The starting design is an 85-residue helical minibinder that lays its first two helices against the flagellar protein FliS from Rhodobacterales. Every structure and outcome that follows is computed, with no assay behind it.

The target: MSLHLARQTYKRAAQTDDALPADPHAVIGVALAELHSALGTLAAAAELRRPLPPRSMTLALSSIYLLQSSLDFERGGEIATSLFQVYEYCREQVAVAFRDKGEGADGLARATEFIATLREAWQSMDARGAAG

The starting binder: SNKYTRAIIKILKILLDFLADLEKEKKKKKKKGDDKEKIEKIEKLIKDLKRGLRRFVRRYMRENGDDLSEEEMDEFRSIYRRLEQ

Predicted complex (target, then binder):
Amino acid sequence: MSLHLARQTYKRAAQTDDALPADPHAVIGVALAELHSALGTLAAAAELRRPLPPRSMTLALSSIYLLQSSLDFERGGEIATSLFQVYEYCREQVAVAFRDKGEGADGLARATEFIATLREAWQSMDARGAAG
Amino acid sequence: SNKYTRAIIKILKILLDFLADLEKEKKKKKKKGDDKEKIEKIEKLIKDLKRGLRRFVRRYMRENGDDLSEEEMDEFRSIYRRLEQ
């Protein structure tokens, strides 16, 4: 899998004058992993009708913000637009579950499954992998 | 070239699976008699995703067709058909 799609879909983060991430592909991978974990925790809490952990809500929302703000619409085109819309769906499911845990559990589970699958695809796009 | 195209096909299939899940969610909300506004939001998302992805697939096949294997072209055609439903 090539890093080429990653660079067409997501901007290079923080390249200019801050602590530079060593690999933009790795930064997005971490964000997807954190979002997947946070959504899973929220989905489990919602299913059990327990209070949504505030830290997991914060992690989910900040991860979604990072992923959306990292999209490169000029180079990524309709794929970037589609991913933005799916991330909006994820954010809305957190809001639904915050208002009504019983209503939001299915949406959070669906979002969790999508992010898990996207994360697996993203990880398989490692440009530094041994020749396949 | 081949690795990039395979990554695109993989992402498109993930988005198709998500669309299928959204269709199931829409049907479930309709059966429950859920809020009309919530159902309309899901319908708009499905419609917008399908439209954008159909445009992408059509453009990608047109611009890259000479570099696609027959298997890759068949996958794009299959994806496009599913996006038209």
């Amino acid at each position: 899998m090539s890093l080429h799609l990653a660079r067409q879909t997501y901007k290079r983060a923080a390249q200019t004058d801050d602590a530079l991430p060593a690999d933009p592909h790795a930064v997005i991978g971490v964000a997807l992993a954190e979002l997947h974990s946070a959504l899973g925790t929220l989905a489990a809490a919602a299913e059990l009708r327990r209070p949504l952990p505030p830290r997991s809500m914060t992690l989910a929302l900040s991860s979604i913000y990072l992923l959306q703000s990292s999209l490169d619409f000029e180079r990524g085109g309709e794929i970037a637009t589609s991913l933005f819309q799916v991330y909006e769906y994820c954010r809305e499911q957190v809001a639904v579950a915050f208002r009504d845990k019983g209503e939001g559990a299915d949406g959070l589970a669906r979002a969790t499954e999508f992010i898990a699958t996207l994360r697996e695809a993203w990880q398989s796009m490692d440009a530094r992998g041994a020749a396949g | 070239s081949n690795k990039y195209t395979r990554a695109i096909i993989k992402i498109l299939k993930i988005l198709l699976d998500f669309l299928a899940d959204l269709e199931k969610e829409k049907k479930k909300k309709k059966k429950k008699g859920d809020d009309k506004e919530k159902i309309e939001k899901i319908e708009k998302l499905i419609k917008d995703l399908k439209r954008g992805l159909r445009r992408f697939v059509r453009r990608y096949m047109r611009e890259n067709g000479d570099d696609l294997s027959e298997e890759e072209m068949d996958e794009f055609r299959s994806i496009y058909r599913r996006l038209e439903q």

Along the binder's first helix, I11 meets the target's M125, I14 and L15 lean on its F114, and F18 sits among its V86, Y89, R110 and F114. On the second helix, L49 covers target S82, Q85 and V86, while F56 lies against target E78 and I79. Salt bridges line the edges. Each round edits the best design so far, the incumbent, and is judged against it.

If the incumbent acquires D21Q, K38L and R59H, which way does predicted binding move? Sharply downward. Binder Q21 removes a negative charge near the target's E113, hydrogen bonds to its R110 and reaches its Y89 and F114. But K38 and R59 give up salt bridges to target E103 and E78, and I14 and L15 slip off target F114. The losses may outweigh the gains, though no single edit can be blamed.

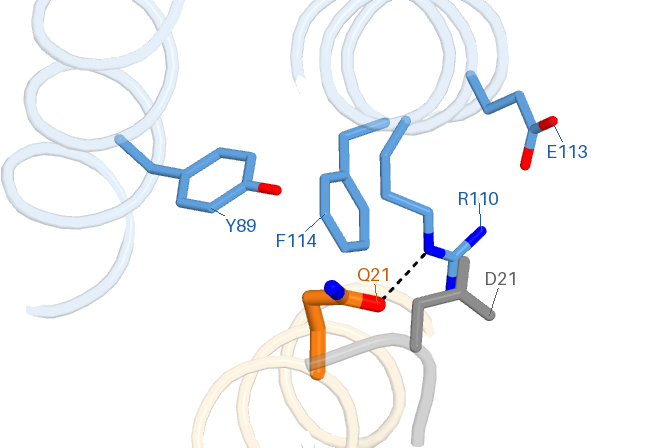
D21Q beside target Y89, R110, E113 and F114, with the old side chain in gray, the new one in orange and the target's residues in blue. Each close-up shows one of several predicted models, with close polar atoms joined by dashes; a bond that most other predictions lack is treated as absent in the text.

Gain, loss or no change from F56V? A large predicted loss. Valine still touches the target's E78 and I79, but offers much less surface than a ring, and binder R59 loses its salt bridge to E78. The bulk of F56 may help seat this end of the second helix.

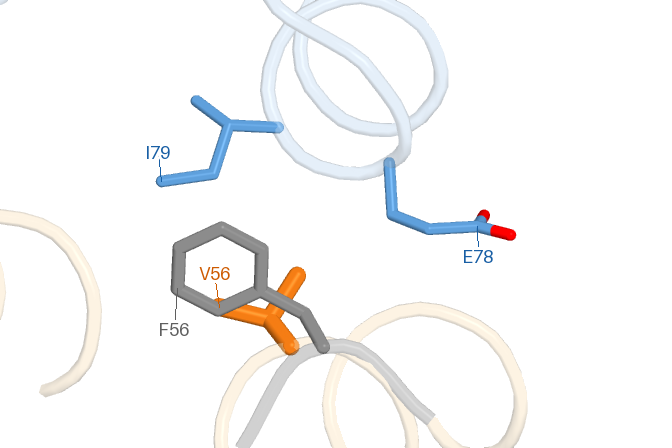
F56V with target E78 and I79.

What does F18L do to the bound state? It is heavily destabilised in the model, which can no longer place the binder with confidence. F18 spans the target's V86, Y89, R110 and F114. Leucine is also hydrophobic, so the pocket probably needs the size or flat face of an aromatic ring.

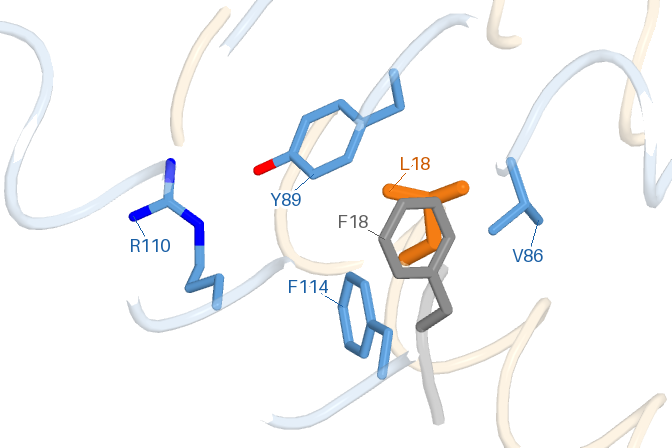
F18L among target V86, Y89, R110 and F114.

If you try I8V with R59Q, what should you expect for binding? A predicted decline. Binder position 8 makes no lasting contact with the target either way, whereas neutral Q59 drops the salt bridge to target E78. That is the visible suspect, though the two edits are not separated here.

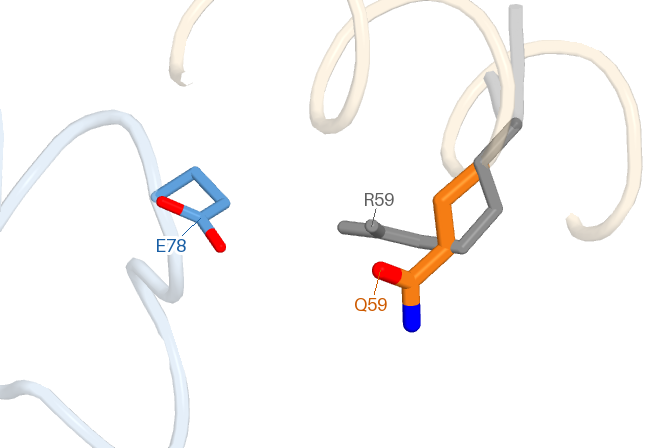
R59Q near target E78.

Suppose the incumbent takes on K28N: where does binding go? Upward, the prediction says. K28, on the binder's first helix, forms a salt bridge with the target's D106, and asparagine makes no regular contact in its place. The contacts don't explain the gain, but this bridge appears dispensable. K28N is carried forward.

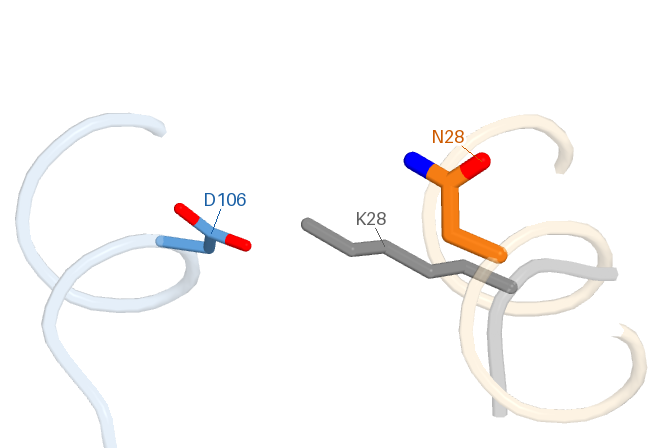
K28N near target D106.

Do L12Y, L49F and L53N bring a gain, a loss or no change? A large computed loss, with no reliable placement of the binder. L12 rests on the target's I79, L49 on its S82, Q85 and V86, and L53 on its S82. Larger rings might crowd these spots, and asparagine takes away nonpolar surface, but their effects are tangled together.

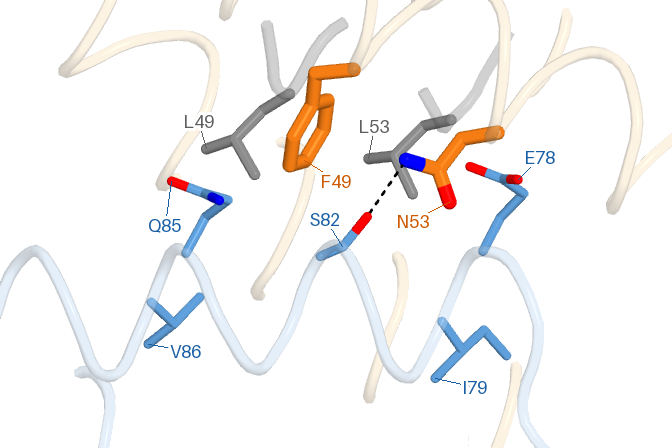
L49F and L53N facing target E78, I79, S82, Q85 and V86.

How does the bound state respond to L49T, L53Q and R59Y? It is predicted to be strongly destabilised, and the pose becomes uncertain. Both leucines lying over the target's S82 turn polar, while tyrosine cannot supply the charge that pairs with target E78. Together, the edits probably strip much of the second helix's grip.

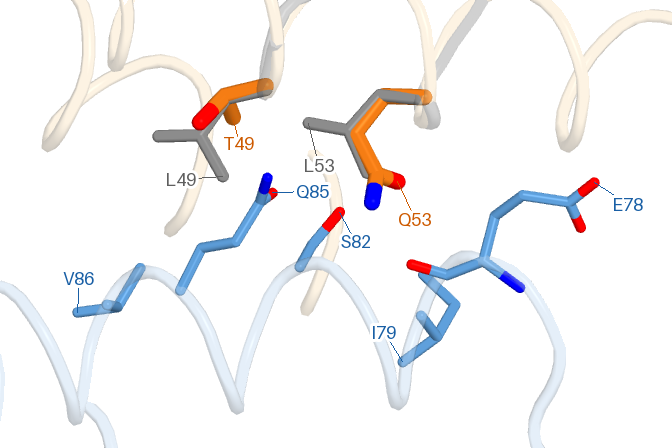
L49T and L53Q, with the variant laid onto the earlier design's pose, beside target E78, I79, S82, Q85 and V86.

What would you anticipate from F18T and D21S? A steep decline in predicted binding, without a dependable pose. Binder D21 lies against the target's R110 and hydrogen bonds to it through the backbone; serine's effect there is unknown. Small, polar threonine is unlikely to fill the pocket between target V86, Y89 and F114, which fits the earlier result with leucine.

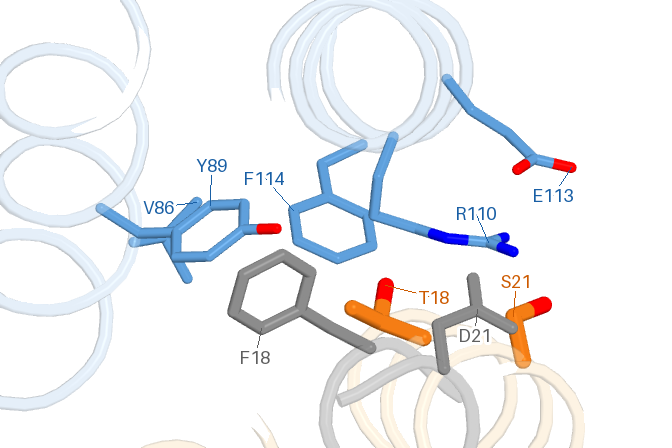
F18T and D21S with target V86, Y89, R110, E113 and F114.

With R59Q alone, which direction does binding take? Far downward, by the prediction. The salt bridge to the target's E78 goes, and although binder R55 takes up that partner and I11 picks up target M125, they don't make up the difference. This isolates position 59 and suggests that its positive charge matters. The contacts don't say why the drop is larger than with I8V alongside, on the earlier incumbent.

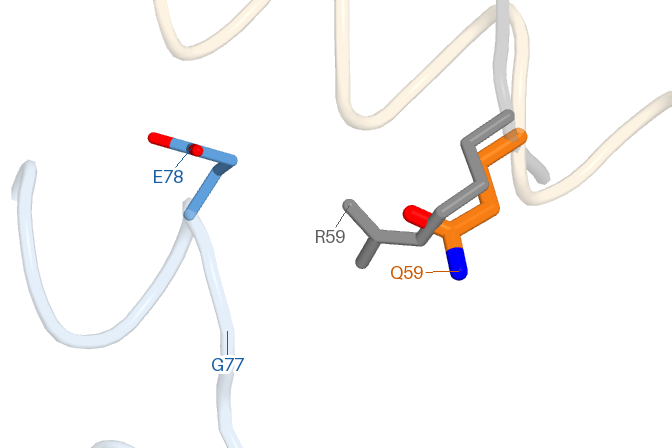
R59Q beside target G77 and E78.

Is L15E a gain, a loss or neither? A large loss in the model. Binder L15 leans on the target's F114; glutamate instead hydrogen bonds to target S82, and binder L49 loses touch with target V86. A hydrogen bond is probably poor payment for putting a charge into such greasy surroundings.

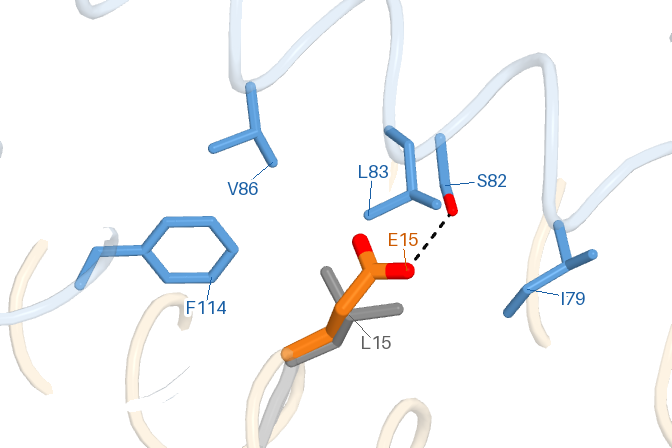
L15E among target I79, S82, L83, V86 and F114.

What impact do K3E and D21N have on the bound state? The prediction is that they destabilise it. Binder E3 newly touches the target's R128, and N21 removes the like charge near target E113. However, the backbone hydrogen bond to target R110 disappears, F18 leaves R110, and L49 leaves target V86. Tidier charges may count for little when packing loosens.

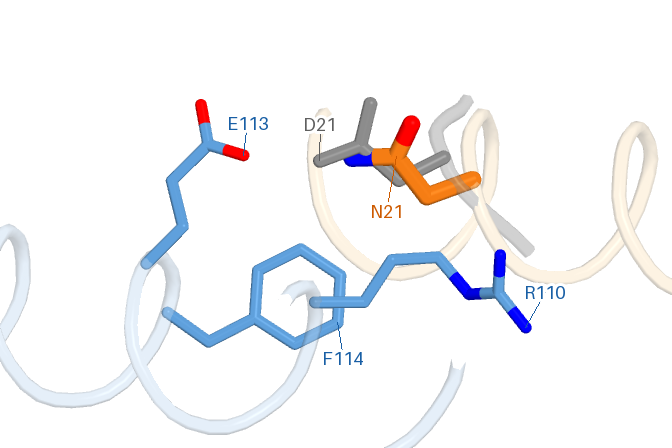
D21N with target R110, E113 and F114.

If you try Y4L, L22M and L49Q, how should binding fare? It is predicted to decline badly, leaving the binder's position unresolved. Y4 nestles against the target's H4, L5 and Q8, hydrogen bonding to Q8; L22 touches target Y89; and L49 covers target S82, Q85 and V86. Losing the ring and making position 49 polar are both plausible causes.

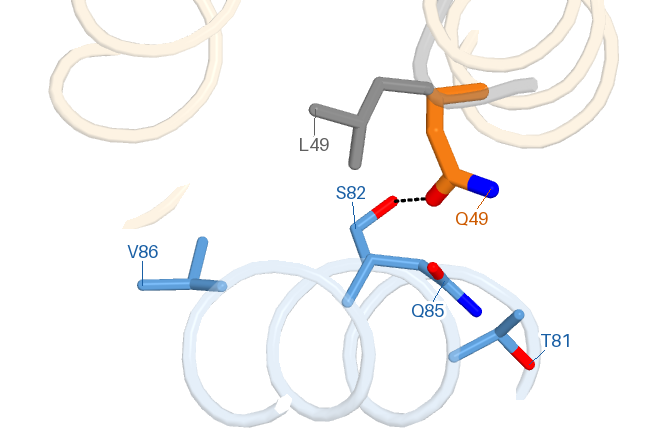
L49Q facing target T81, S82, Q85 and V86.

Give the incumbent just Y4F, and which way does binding move? Steeply down in the computation, with no trustworthy pose. Phenylalanine keeps the ring and lacks only the hydroxyl. That points to the hydrogen bond with the target's Q8 as a likely anchor for the tip of this incumbent's first helix.

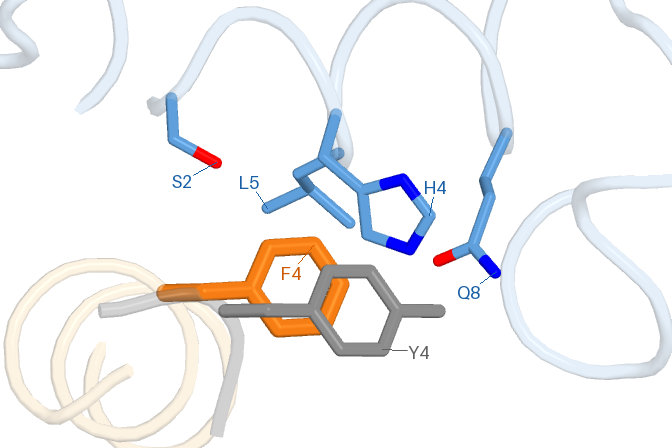
Y4F near target S2, H4, L5 and Q8.

Gain, loss or no change from A7P? A large predicted loss, and the docking becomes uncertain. Binder A7 sits within the first helix, against the target's L5. Proline has no backbone NH to donate and tends to kink helices, so it may disturb the whole neighbouring stretch.

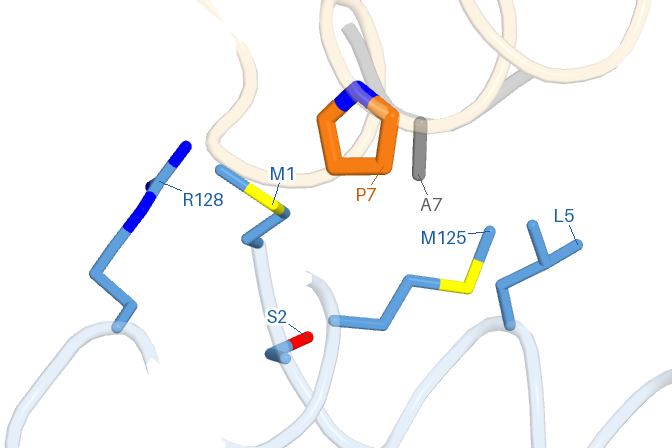
A7P with target M1, S2, L5, M125 and R128.

How would you describe the bound state after K10R and D21Q? Greatly destabilised in the model, which settles on no clear pose. Binder K10 lies on the target's A121 and hydrogen bonds to its S124, while D21 contacts its R110. Arginine keeps the charge but has a broader tip that may fit poorly, though either edit could be responsible.

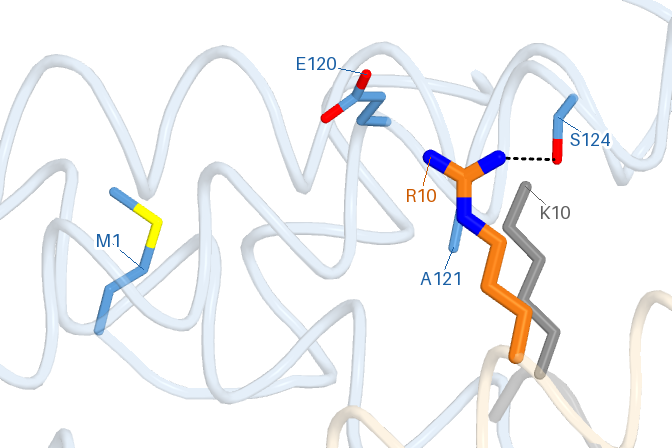
K10R beside target M1, E120, A121 and S124.

What should you expect from K3A, I14M and L15F? An improvement in predicted binding. Binder position 3 stays clear of the target. M14 keeps target F114 and T117 and extends to L118, while F15 adds target S82, L83 and V86 to its contact with F114. Hydrogen bonds from K10 to target S124 and from D21 to target R110 are lost, but fuller hydrophobic packing seems to outweigh them. The credit is shared, and all three edits are kept.

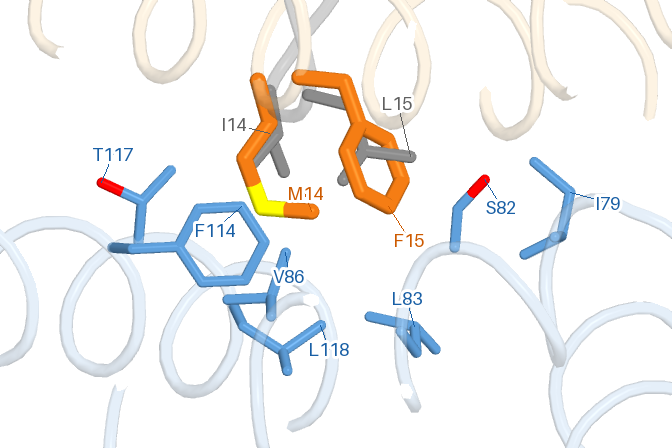
L15F and I14M among target I79, S82, L83, V86, F114, T117 and L118.

If the incumbent acquires D21N and E25Q, where does binding head? A long way down, according to the prediction. Binder Q25 keeps the hydrogen bond to the target's Y89 but loses the salt bridge to its R110. N21 still touches that arginine, while F18 no longer does. Neutralising both acids may leave R110 with neither a charge partner nor better packing.

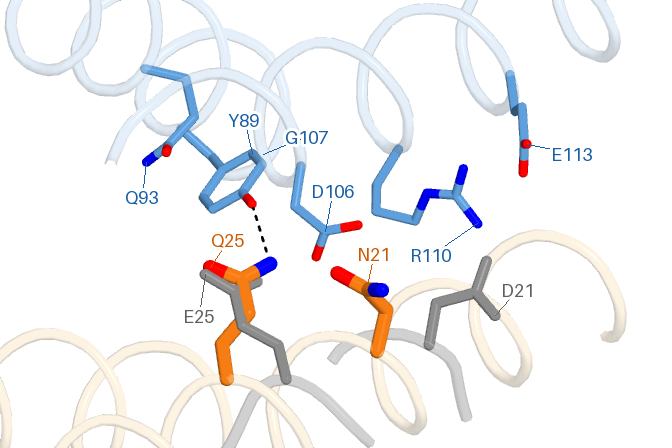
E25Q and D21N with target Y89, Q93, D106, G107, R110 and E113.

Are D21V and L22K a gain, a loss or neither? A predicted gain. Binder V21 trades a charge near the target's E113 for nonpolar contact with its Y89, R110 and F114. K22 gives up Y89 and only grazes target E92. The interface also shifts: A7, I11 and F18 gain target A121, L118 and Q85 respectively, while F15 leaves F114, F18 leaves R110 and E25 loses its hydrogen bond to Y89. Valine looks the likelier contributor, but it is never tested alone, and Q21 reached the same residues in a variant that fared poorly. Both edits are carried forward.

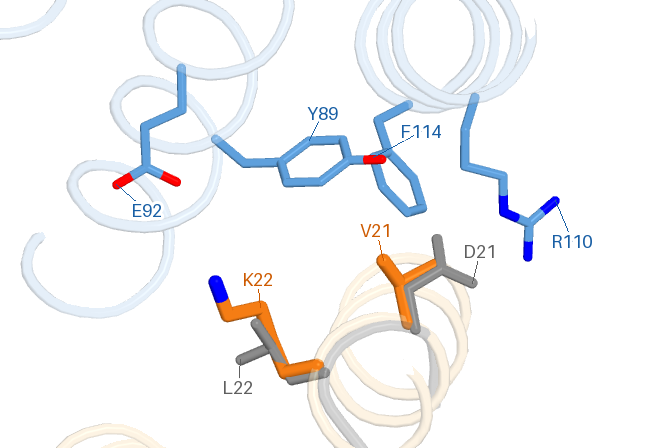
D21V and L22K, with the old binder laid onto the new pose, beside target Y89, E92, R110 and F114.

What do L12Q, D17E and E25K do to the bound state? They severely destabilise it in the model, and the pose is left in doubt. All three binder residues only brush the target: L12 at I79, D17 at R110 and F114, and E25 at Y89 and Q93. Such light contacts don't explain the drop, though reversing the charge at position 25 might repel the target's R110.

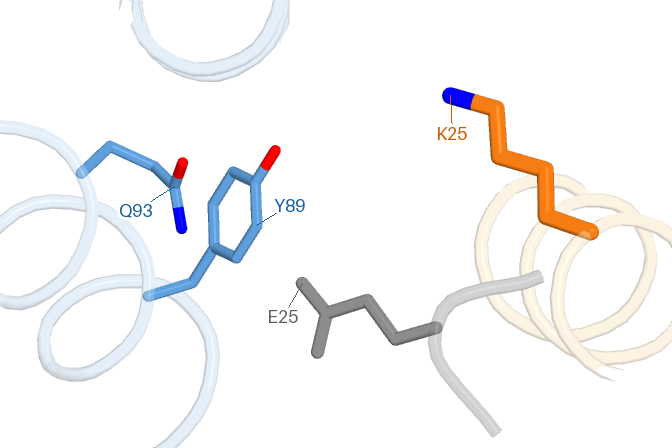
E25K, with the variant laid onto the earlier design's pose, near target Y89 and Q93.

The best design overall carries K3A, I14M, L15F, D21V, L22K and K28N. It is predicted to bind far better than the start, with a confidently modelled interface.

The final binder: SNAYTRAIIKILKMFLDFLAVKEKEKKNKKKKGDDKEKIEKIEKLIKDLKRGLRRFVRRYMRENGDDLSEEEMDEFRSIYRRLEQ

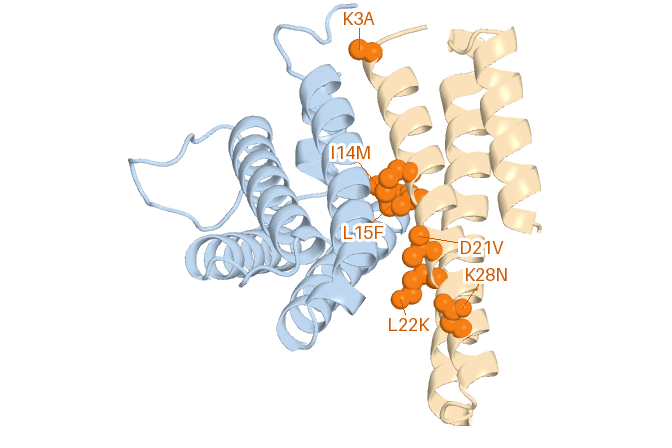
The whole final complex, with the target in pale blue, the binder in pale orange and the side chains that differ from the start as orange spheres.

So what does this target want? The predictions favor a well-filled hydrophobic stripe on the binder's first helix. F18 supplies an aromatic ring against target Q85, V86, Y89 and F114, and F15 another against S82, L83 and V86. Nonpolar I11, M14 and V21 extend the cover from target L118 to Y89. Near the helix's tip, the predictions favor tyrosine at binder position 4 and alanine at 7, both ending up against target M125, although the tyrosine's hydrogen bond to Q8 is absent from the final model. Binder K10 finishes paired with target E120.

On the second helix, they favor a large ring at binder position 56 over target E78 and I79, and arginine at 59 to pair with E78. Leucine at 49, across target T81, S82 and Q85, also looks worth keeping, though it was only changed alongside other edits.

The predictions argue against shrinking binder F18 or F56, putting a charge at 15, neutralising R59, removing Y4's hydroxyl or placing proline at 7. Salt bridges need judging individually: the design is predicted to bind better without the one to target D106, and much worse without R59's to target E78.